# Editing a nanobody against a mycobacterial TetR-type protein

The surface this nanobody covers is mostly helical, with exposed hydrophobic side chains bordered by charged ones and a stretch near the N-terminus alongside. It belongs to an HTH TetR-type domain-containing protein from Mycobacterium. All structures and outcomes here are model predictions, plausible but untested by experiment.

Target: MDSFETLRDLLTDESATDAISERILAAAAELVGRHGDEQTTMAAIAEKAGVGRATVFRRFGSKQEILDRALMRELRILTLALQDSAATADTAAAAVIECLVLTMRAMRSRPLLRRLAQLEPEKLIAFMRLRRPPVLVLWRSMHTSIMESFETTQLDPWMRSALADMLVHLTLGYSVVPESSIDLQNGEQLRTALALVVTPVLG

Starting nanobody: QVQLQESGGGLVQPGGSLRLSCAASGSTISSNAVGWYRQAPGKQREPVAISYSRGGTEYAEPVKGRFTISRDNAQNKVYLQMNSLKPEDTAVYYCWLLRTPLLDLSWGQGTQVTVSS

Folding the sequences together gives this model.
């Protein structure tokens, strides 16, 4: 699947990261997500990761670099999960619905992603628009690639791109403005609601 | 909590074979995605093979037809059979496990594979 490969290529910019660096990034995502950037120090990150403060400084140089890399790590994890979910689905509609559910769940539950979506949406929007290639474009391409992998879809390429674009914007909208008549924390209700839009078109 | 231990690496001549093993503890592999990444000196870590949580596999193009990922759910192990090895396959090989829906990604410590005449 070319779109997953493209997302993985974006994420492999950090491929030299070792196990210690992975622990540092995971600790940073947790602490910043729970307490915020201002309330999180390099020393606190080092303590939670079980490493010395000097090790953190040598590997990353600054808190801002740690935060940037931690966000990329969150996207790597999500990309693998989306790839797995899509590959094990029986239909195009099921694959798309499960990818949307996983993405929306991650945006509500993973500390760093939740903080960005709910408390610092301008940073999330900048990340989606300004990274090269833009994450929003890659996300759309992932959904068109999923649709193309199933022989049952009859949408022409423009219609597939348009549907994918609308679903990505829908997901971003719910991530930034979660107030809804749909209980986004109820997986069965969310899947049912998404199926209203997706299943008539794809399945 | 989840621990992954790779083994089976070593030195092999071009055209040779190796079988890597990854033993998991702290989680089962049977309902989770598992796979292998590799990292050559001075290069980015790259994907090698994926065994999807509900079946199916996928391989990176450079290894397609030469490498086979498999699992033994009863023994909680993941394998990578590497045939027709080339010098460019020289790398540290890492296994990984992704627990869904927790989105909890775990890595092993890696095992060195060296393909040299």

Numbering runs sequentially along each chain, without an antibody scheme. Each round edits the best design so far, which I call the parent.

## CDR1, CDR2 and the helix carrying target Asp84

Round 1. Following Ala33Thr in CDR1, the complex is predicted to be less stable. Binder Ala33 rests against target Asp84, and threonine keeps that contact while adding a hydrogen bond, so the contacts alone don't explain the loss. Asp84 already bonds to binder Ser53 and may gain little from another partner.

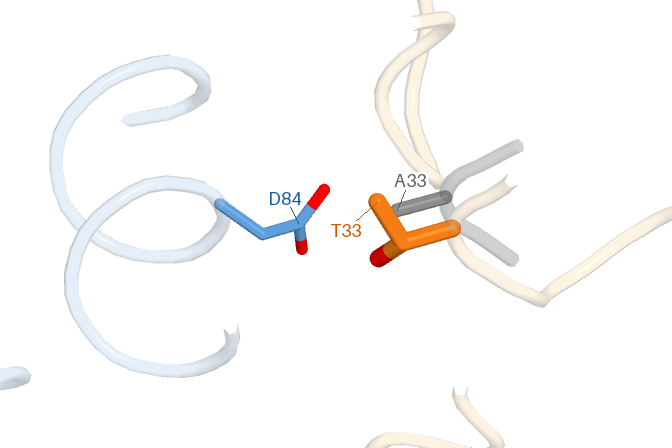
Ala33Thr beside target Asp84, with the old side chain gray, the new one orange and target residues blue. Only one of the repeated predictions is pictured each time, with dashes for its possible hydrogen bonds; only those that persist from model to model count as bonds in the text.

Round 2. Our model suggests that Tyr52Trp in CDR2 with Leu103Ile in CDR3 leaves recognition about unchanged. Tryptophan keeps tyrosine's packing against target Gln83, Asp84 and Ala87 and reaches Ser3 and Leu80, but gives up the hydrogen bond to Gln83. Isoleucine retains leucine's packing and backbone bond with target Arg110, adding Ile77, Leu78, Ala81 and Ala106. The wider contact brings no clear benefit, and the parent stays.

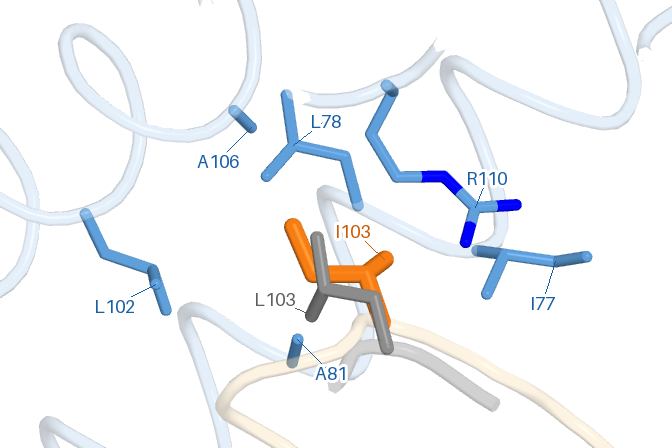
Leu103Ile with target Ile77, Leu78, Ala81, Leu102, Ala106 and Arg110.

Round 3. As for Gly55Ala in CDR2, this variant is expected to bind more loosely. Both residues only graze target Thr88, so the interface offers no explanation. Glycine may allow a loop conformation that alanine disfavors.

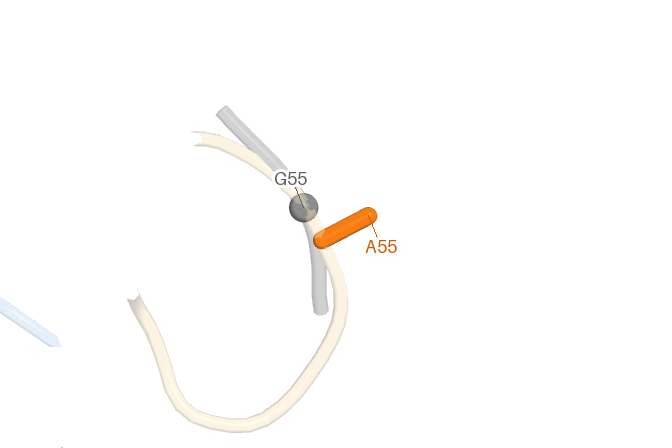
Gly55Ala, with no target residue close enough to draw.

Round 4. Tyr52Phe with Leu98Pro, compared with the parent, is predicted to reduce affinity sharply. The model finds no reliable way to place the variant. Phenylalanine lacks the hydroxyl available for bonding to target Gln83, while proline constrains CDR3 where leucine lay against target Leu80 and Ala81. Either could contribute, although round 2 tolerates losing the Gln83 bond.

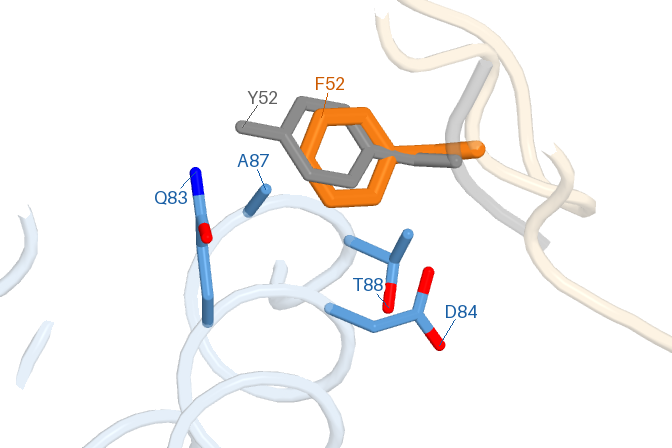
Tyr52Phe laid onto the parent's pose, with target Gln83, Asp84, Ala87 and Thr88.

Round 5. Flagging Tyr52Pro with Leu98Val: probably far looser than the parent, by the model's estimate. The binding position is again uncertain. Proline removes the ring that covered target Gln83, Asp84 and Ala87, and the shorter valine may fall short of Leu80 and Ala81.

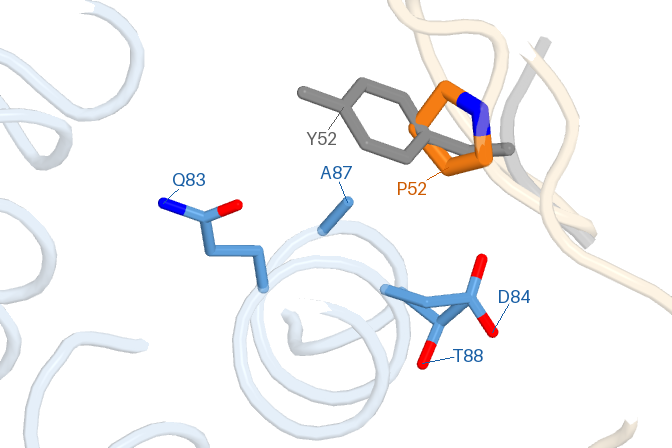
Tyr52Pro with target Gln83, Asp84, Ala87 and Thr88.

Round 6. Following Ser53Leu and Leu98Val, the modelled complex is much less stable. No dependable arrangement emerges. Binder Ser53 holds target Asp84 through both backbone and side chain, and leucine would put a nonpolar group beside that carboxylate. Leu98 is also replaced again, so the blame can't be divided.

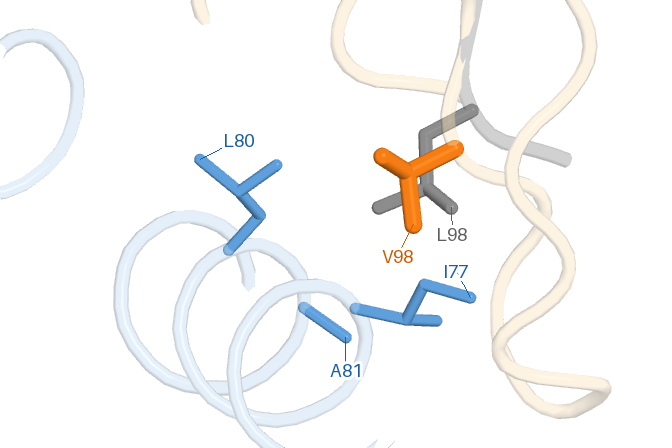
Leu98Val with target Ile77, Leu80 and Ala81.

Round 7. Our model suggests that Ala33Ser with Tyr52Leu badly hinders recognition. Both original residues touch target Asp84, and the variant has no trustworthy placement from which to read new contacts. A small polar residue at 33 echoes round 1, but losing the tyrosine could matter as much. The starting design remains the parent.

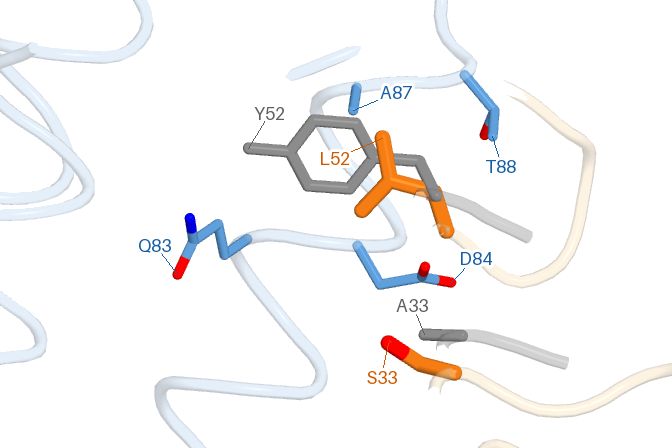
Tyr52Leu and Ala33Ser with target Gln83, Asp84, Ala87 and Thr88.

## CDR3 near the target's arginines, and the CDR2 edge

Round 8. With Asn32Ser and Leu102Arg, the nanobody is predicted to bind much like the parent. CDR1 position 32 makes no consistent contact either way. Binder Leu102 only brushes target Arg110, whereas arginine forms a backbone hydrogen bond to it, which needs no particular side chain. Binder Leu103 also gains contact with target Ala81, and Leu105 a backbone bond to Arg73, but neither edit is kept.

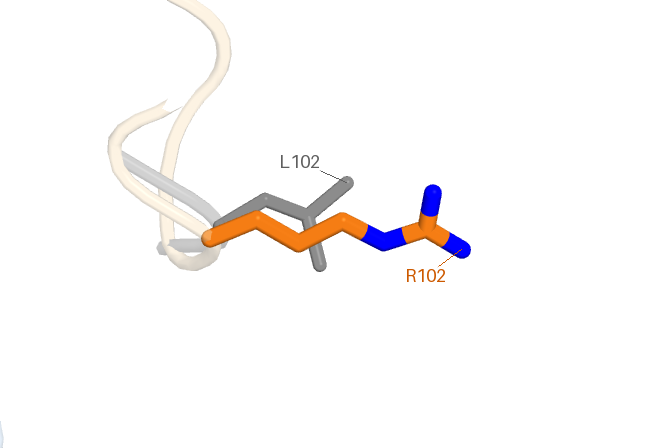
Leu102Arg, with no target residue near enough to show.

Round 9. Arg54Tyr with Leu103His, compared with the parent, is predicted to cut affinity severely. The model cannot settle on a complex. Binder Arg54 had rested on target Thr88, and Leu103 on Arg110. Polar histidine may suit the largely hydrophobic patch beside Arg110 poorly, though the tyrosine could equally be responsible.

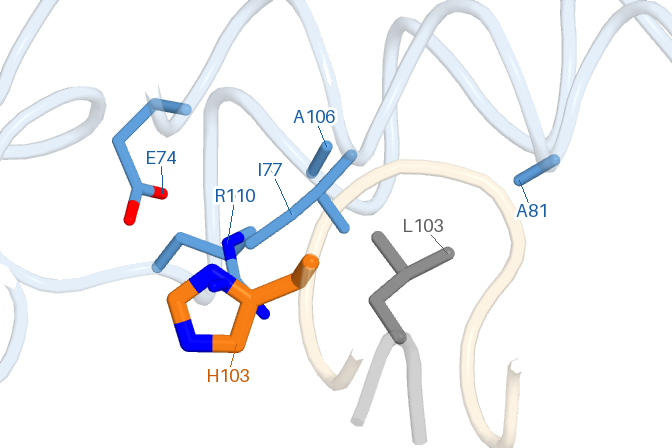
Leu103His laid onto the parent's pose, with target Glu74, Ile77, Ala81, Ala106 and Arg110.

Round 10. Flagging Ser53Thr with Leu103Phe: probably indistinguishable from the parent in predicted affinity. Threonine preserves both kinds of hydrogen bond to target Asp84. Phenylalanine keeps the Arg110 contacts and extends to target Ala81, Leu102 and Ala106, suggesting room for various hydrophobic shapes. Binder Thr100 also picks up target Ala81 and a hydrogen bond to Asp84. The parent stays.

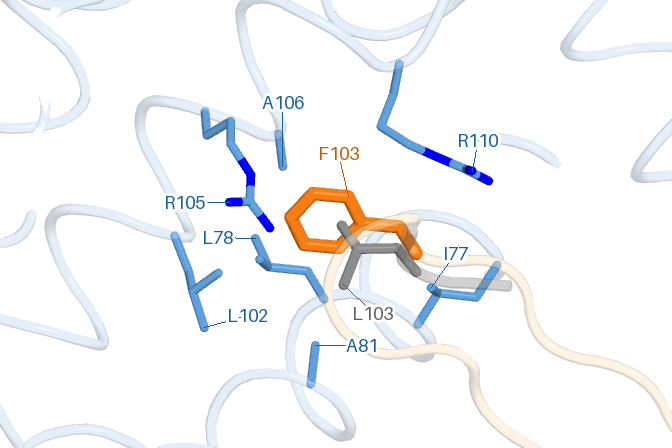
Leu103Phe with target Ile77, Leu78, Ala81, Leu102, Arg105, Ala106 and Arg110.

Round 11. Following Ile50Val and Ser53Arg in CDR2, the computed complex is about equally stable. Isoleucine scarcely meets target Gln83, while valine sits against Phe4. Arginine keeps the backbone bond to target Asp84 and replaces serine's side-chain bond with a salt bridge. The binder's Thr100 contacts reappear, but its Tyr52 loses the Gln83 bond. Gains and losses may cancel, and neither edit is retained.

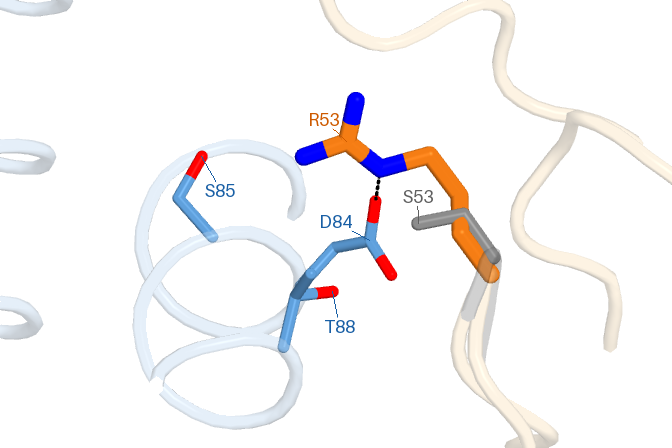
Ser53Arg with target Asp84, Ser85 and Thr88.

Round 12. Our model suggests that Pro101Glu in CDR3 enhances recognition. Proline hardly reaches target Arg105, whereas glutamate makes a backbone hydrogen bond to it. Relaxing the loop and placing a negative charge near an arginine plausibly both help. Binder Thr100 again contacts target Ala81 and Asp84, but it does so in rounds 10 and 11 without a net gain. This variant becomes the parent.

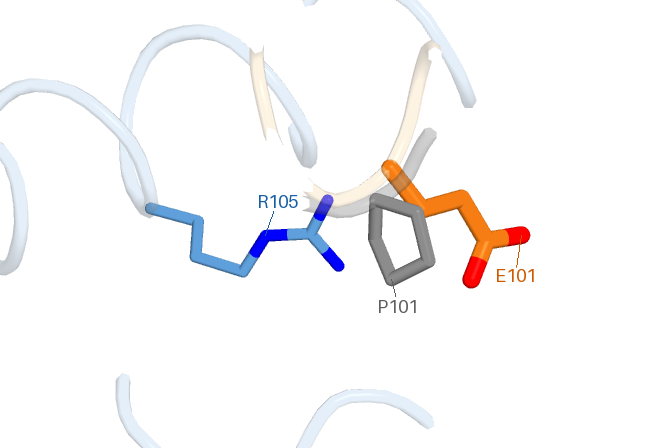
Pro101Glu beside target Arg105.

## The patch around target Leu80

Round 13. As for Ala33Leu with Tyr52Lys, the variant is predicted to bind more tightly. Leucine keeps alanine's contact with target Asp84 and extends to hydrophobic Leu80. Lysine touches only Ala87, giving up tyrosine's packing on Gln83 and Asp84. Binder Arg45, Ile50 and Trp96 gain contact with target Leu11, Ser3 and Leu7 respectively, while the Thr100 contacts and a bond from binder Glu58 to target Ser3 disappear. Better coverage of Leu80 is a plausible reason, but neither edit is tested alone. Both join Glu101 in the new parent.

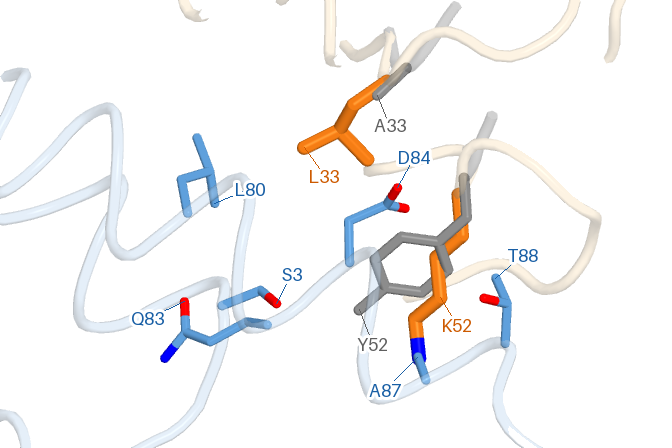
Tyr52Lys and Ala33Leu with target Ser3, Leu80, Gln83, Asp84, Ala87 and Thr88.

Round 14. Leu33Phe with Leu105Phe, compared with the parent, is predicted to weaken affinity greatly. The model no longer places the nanobody with confidence. Binder Leu33 had fitted against target Leu80 and Asp84, and Leu105 against Ile77. A rigid ring may be too bulky at one or both sites.

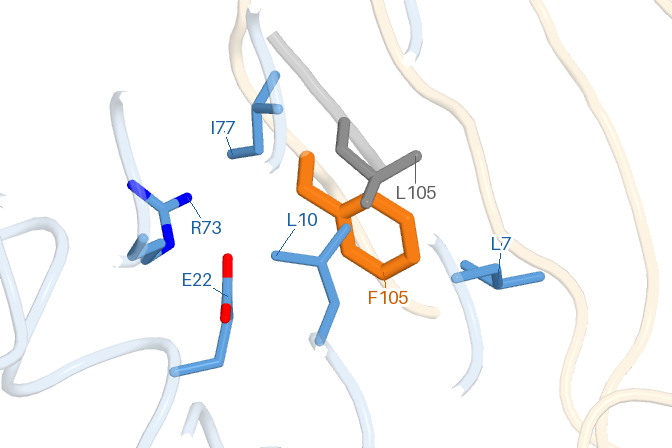
Leu105Phe with target Leu7, Leu10, Glu22, Arg73 and Ile77.

Round 15. Flagging Arg54Ser with Leu98Phe: probably much looser than the parent, according to the model. Serine still touches target Thr88, and phenylalanine meets the same Ile77, Leu80 and Ala81 as leucine. However, binder Lys52 loses target Ala87, binder Leu105 loses Ile77, and binder Glu58 comes close to the like-charged target Asp2. The larger ring may shift the whole nanobody, though removing the arginine could also matter.

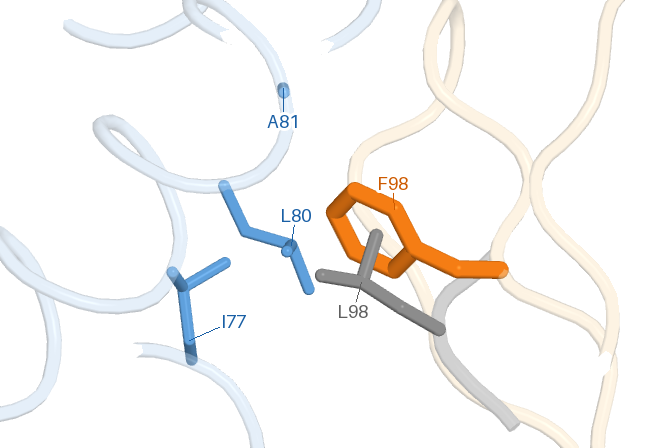
Leu98Phe with target Ile77, Leu80 and Ala81.

## What this target wants from a binder

The best design is the round 13 parent, carrying Ala33Leu, Tyr52Lys and Pro101Glu. Its predicted binding is far better than the starting design's, and its interface is modelled with confidence.

Final nanobody: QVQLQESGGGLVQPGGSLRLSCAASGSTISSNLVGWYRQAPGKQREPVAISKSRGGTEYAEPVKGRFTISRDNAQNKVYLQMNSLKPEDTAVYYCWLLRTELLDLSWGQGTQVTVSS

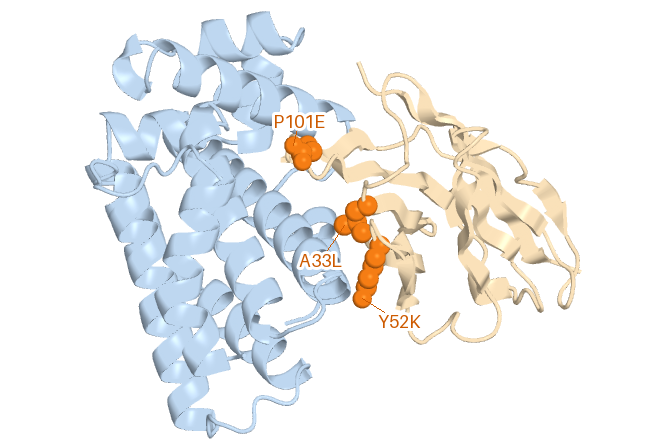
The whole final complex, with the target pale blue, the binder pale orange and side chains that differ from the start as orange spheres.

The predictions favor hydrophobic coverage of target Ile77, Leu80 and Ala81, supplied by binder Leu33, Trp96, Leu98 and Leu105. Binder position 103 appears to accept leucine, isoleucine or phenylalanine near target Ala106 and Arg110. The target's N-terminal Phe4, Leu7 and Leu11 are covered by binder residues including Tyr37, Pro47 and Ile50, and binder Trp107 hydrogen bonds to target Glu22. The framework positions among these go untested.

At the charged borders, the model favors a partner for target Asp84 at binder 53, where serine, threonine and arginine all appear workable. It also favors glutamate at 101, which forms a salt bridge with target Arg105 in the final complex. Position 52 need not be aromatic, at least with leucine at 33.

The predictions argue against threonine at 33 and alanine at 55. Every variant replacing Leu98 or Arg54 fares far worse, as does the one with phenylalanines at 33 and 105, although these are all paired edits. Extra contacts alone are a poor guide, since several variants gain them with no improvement in predicted binding.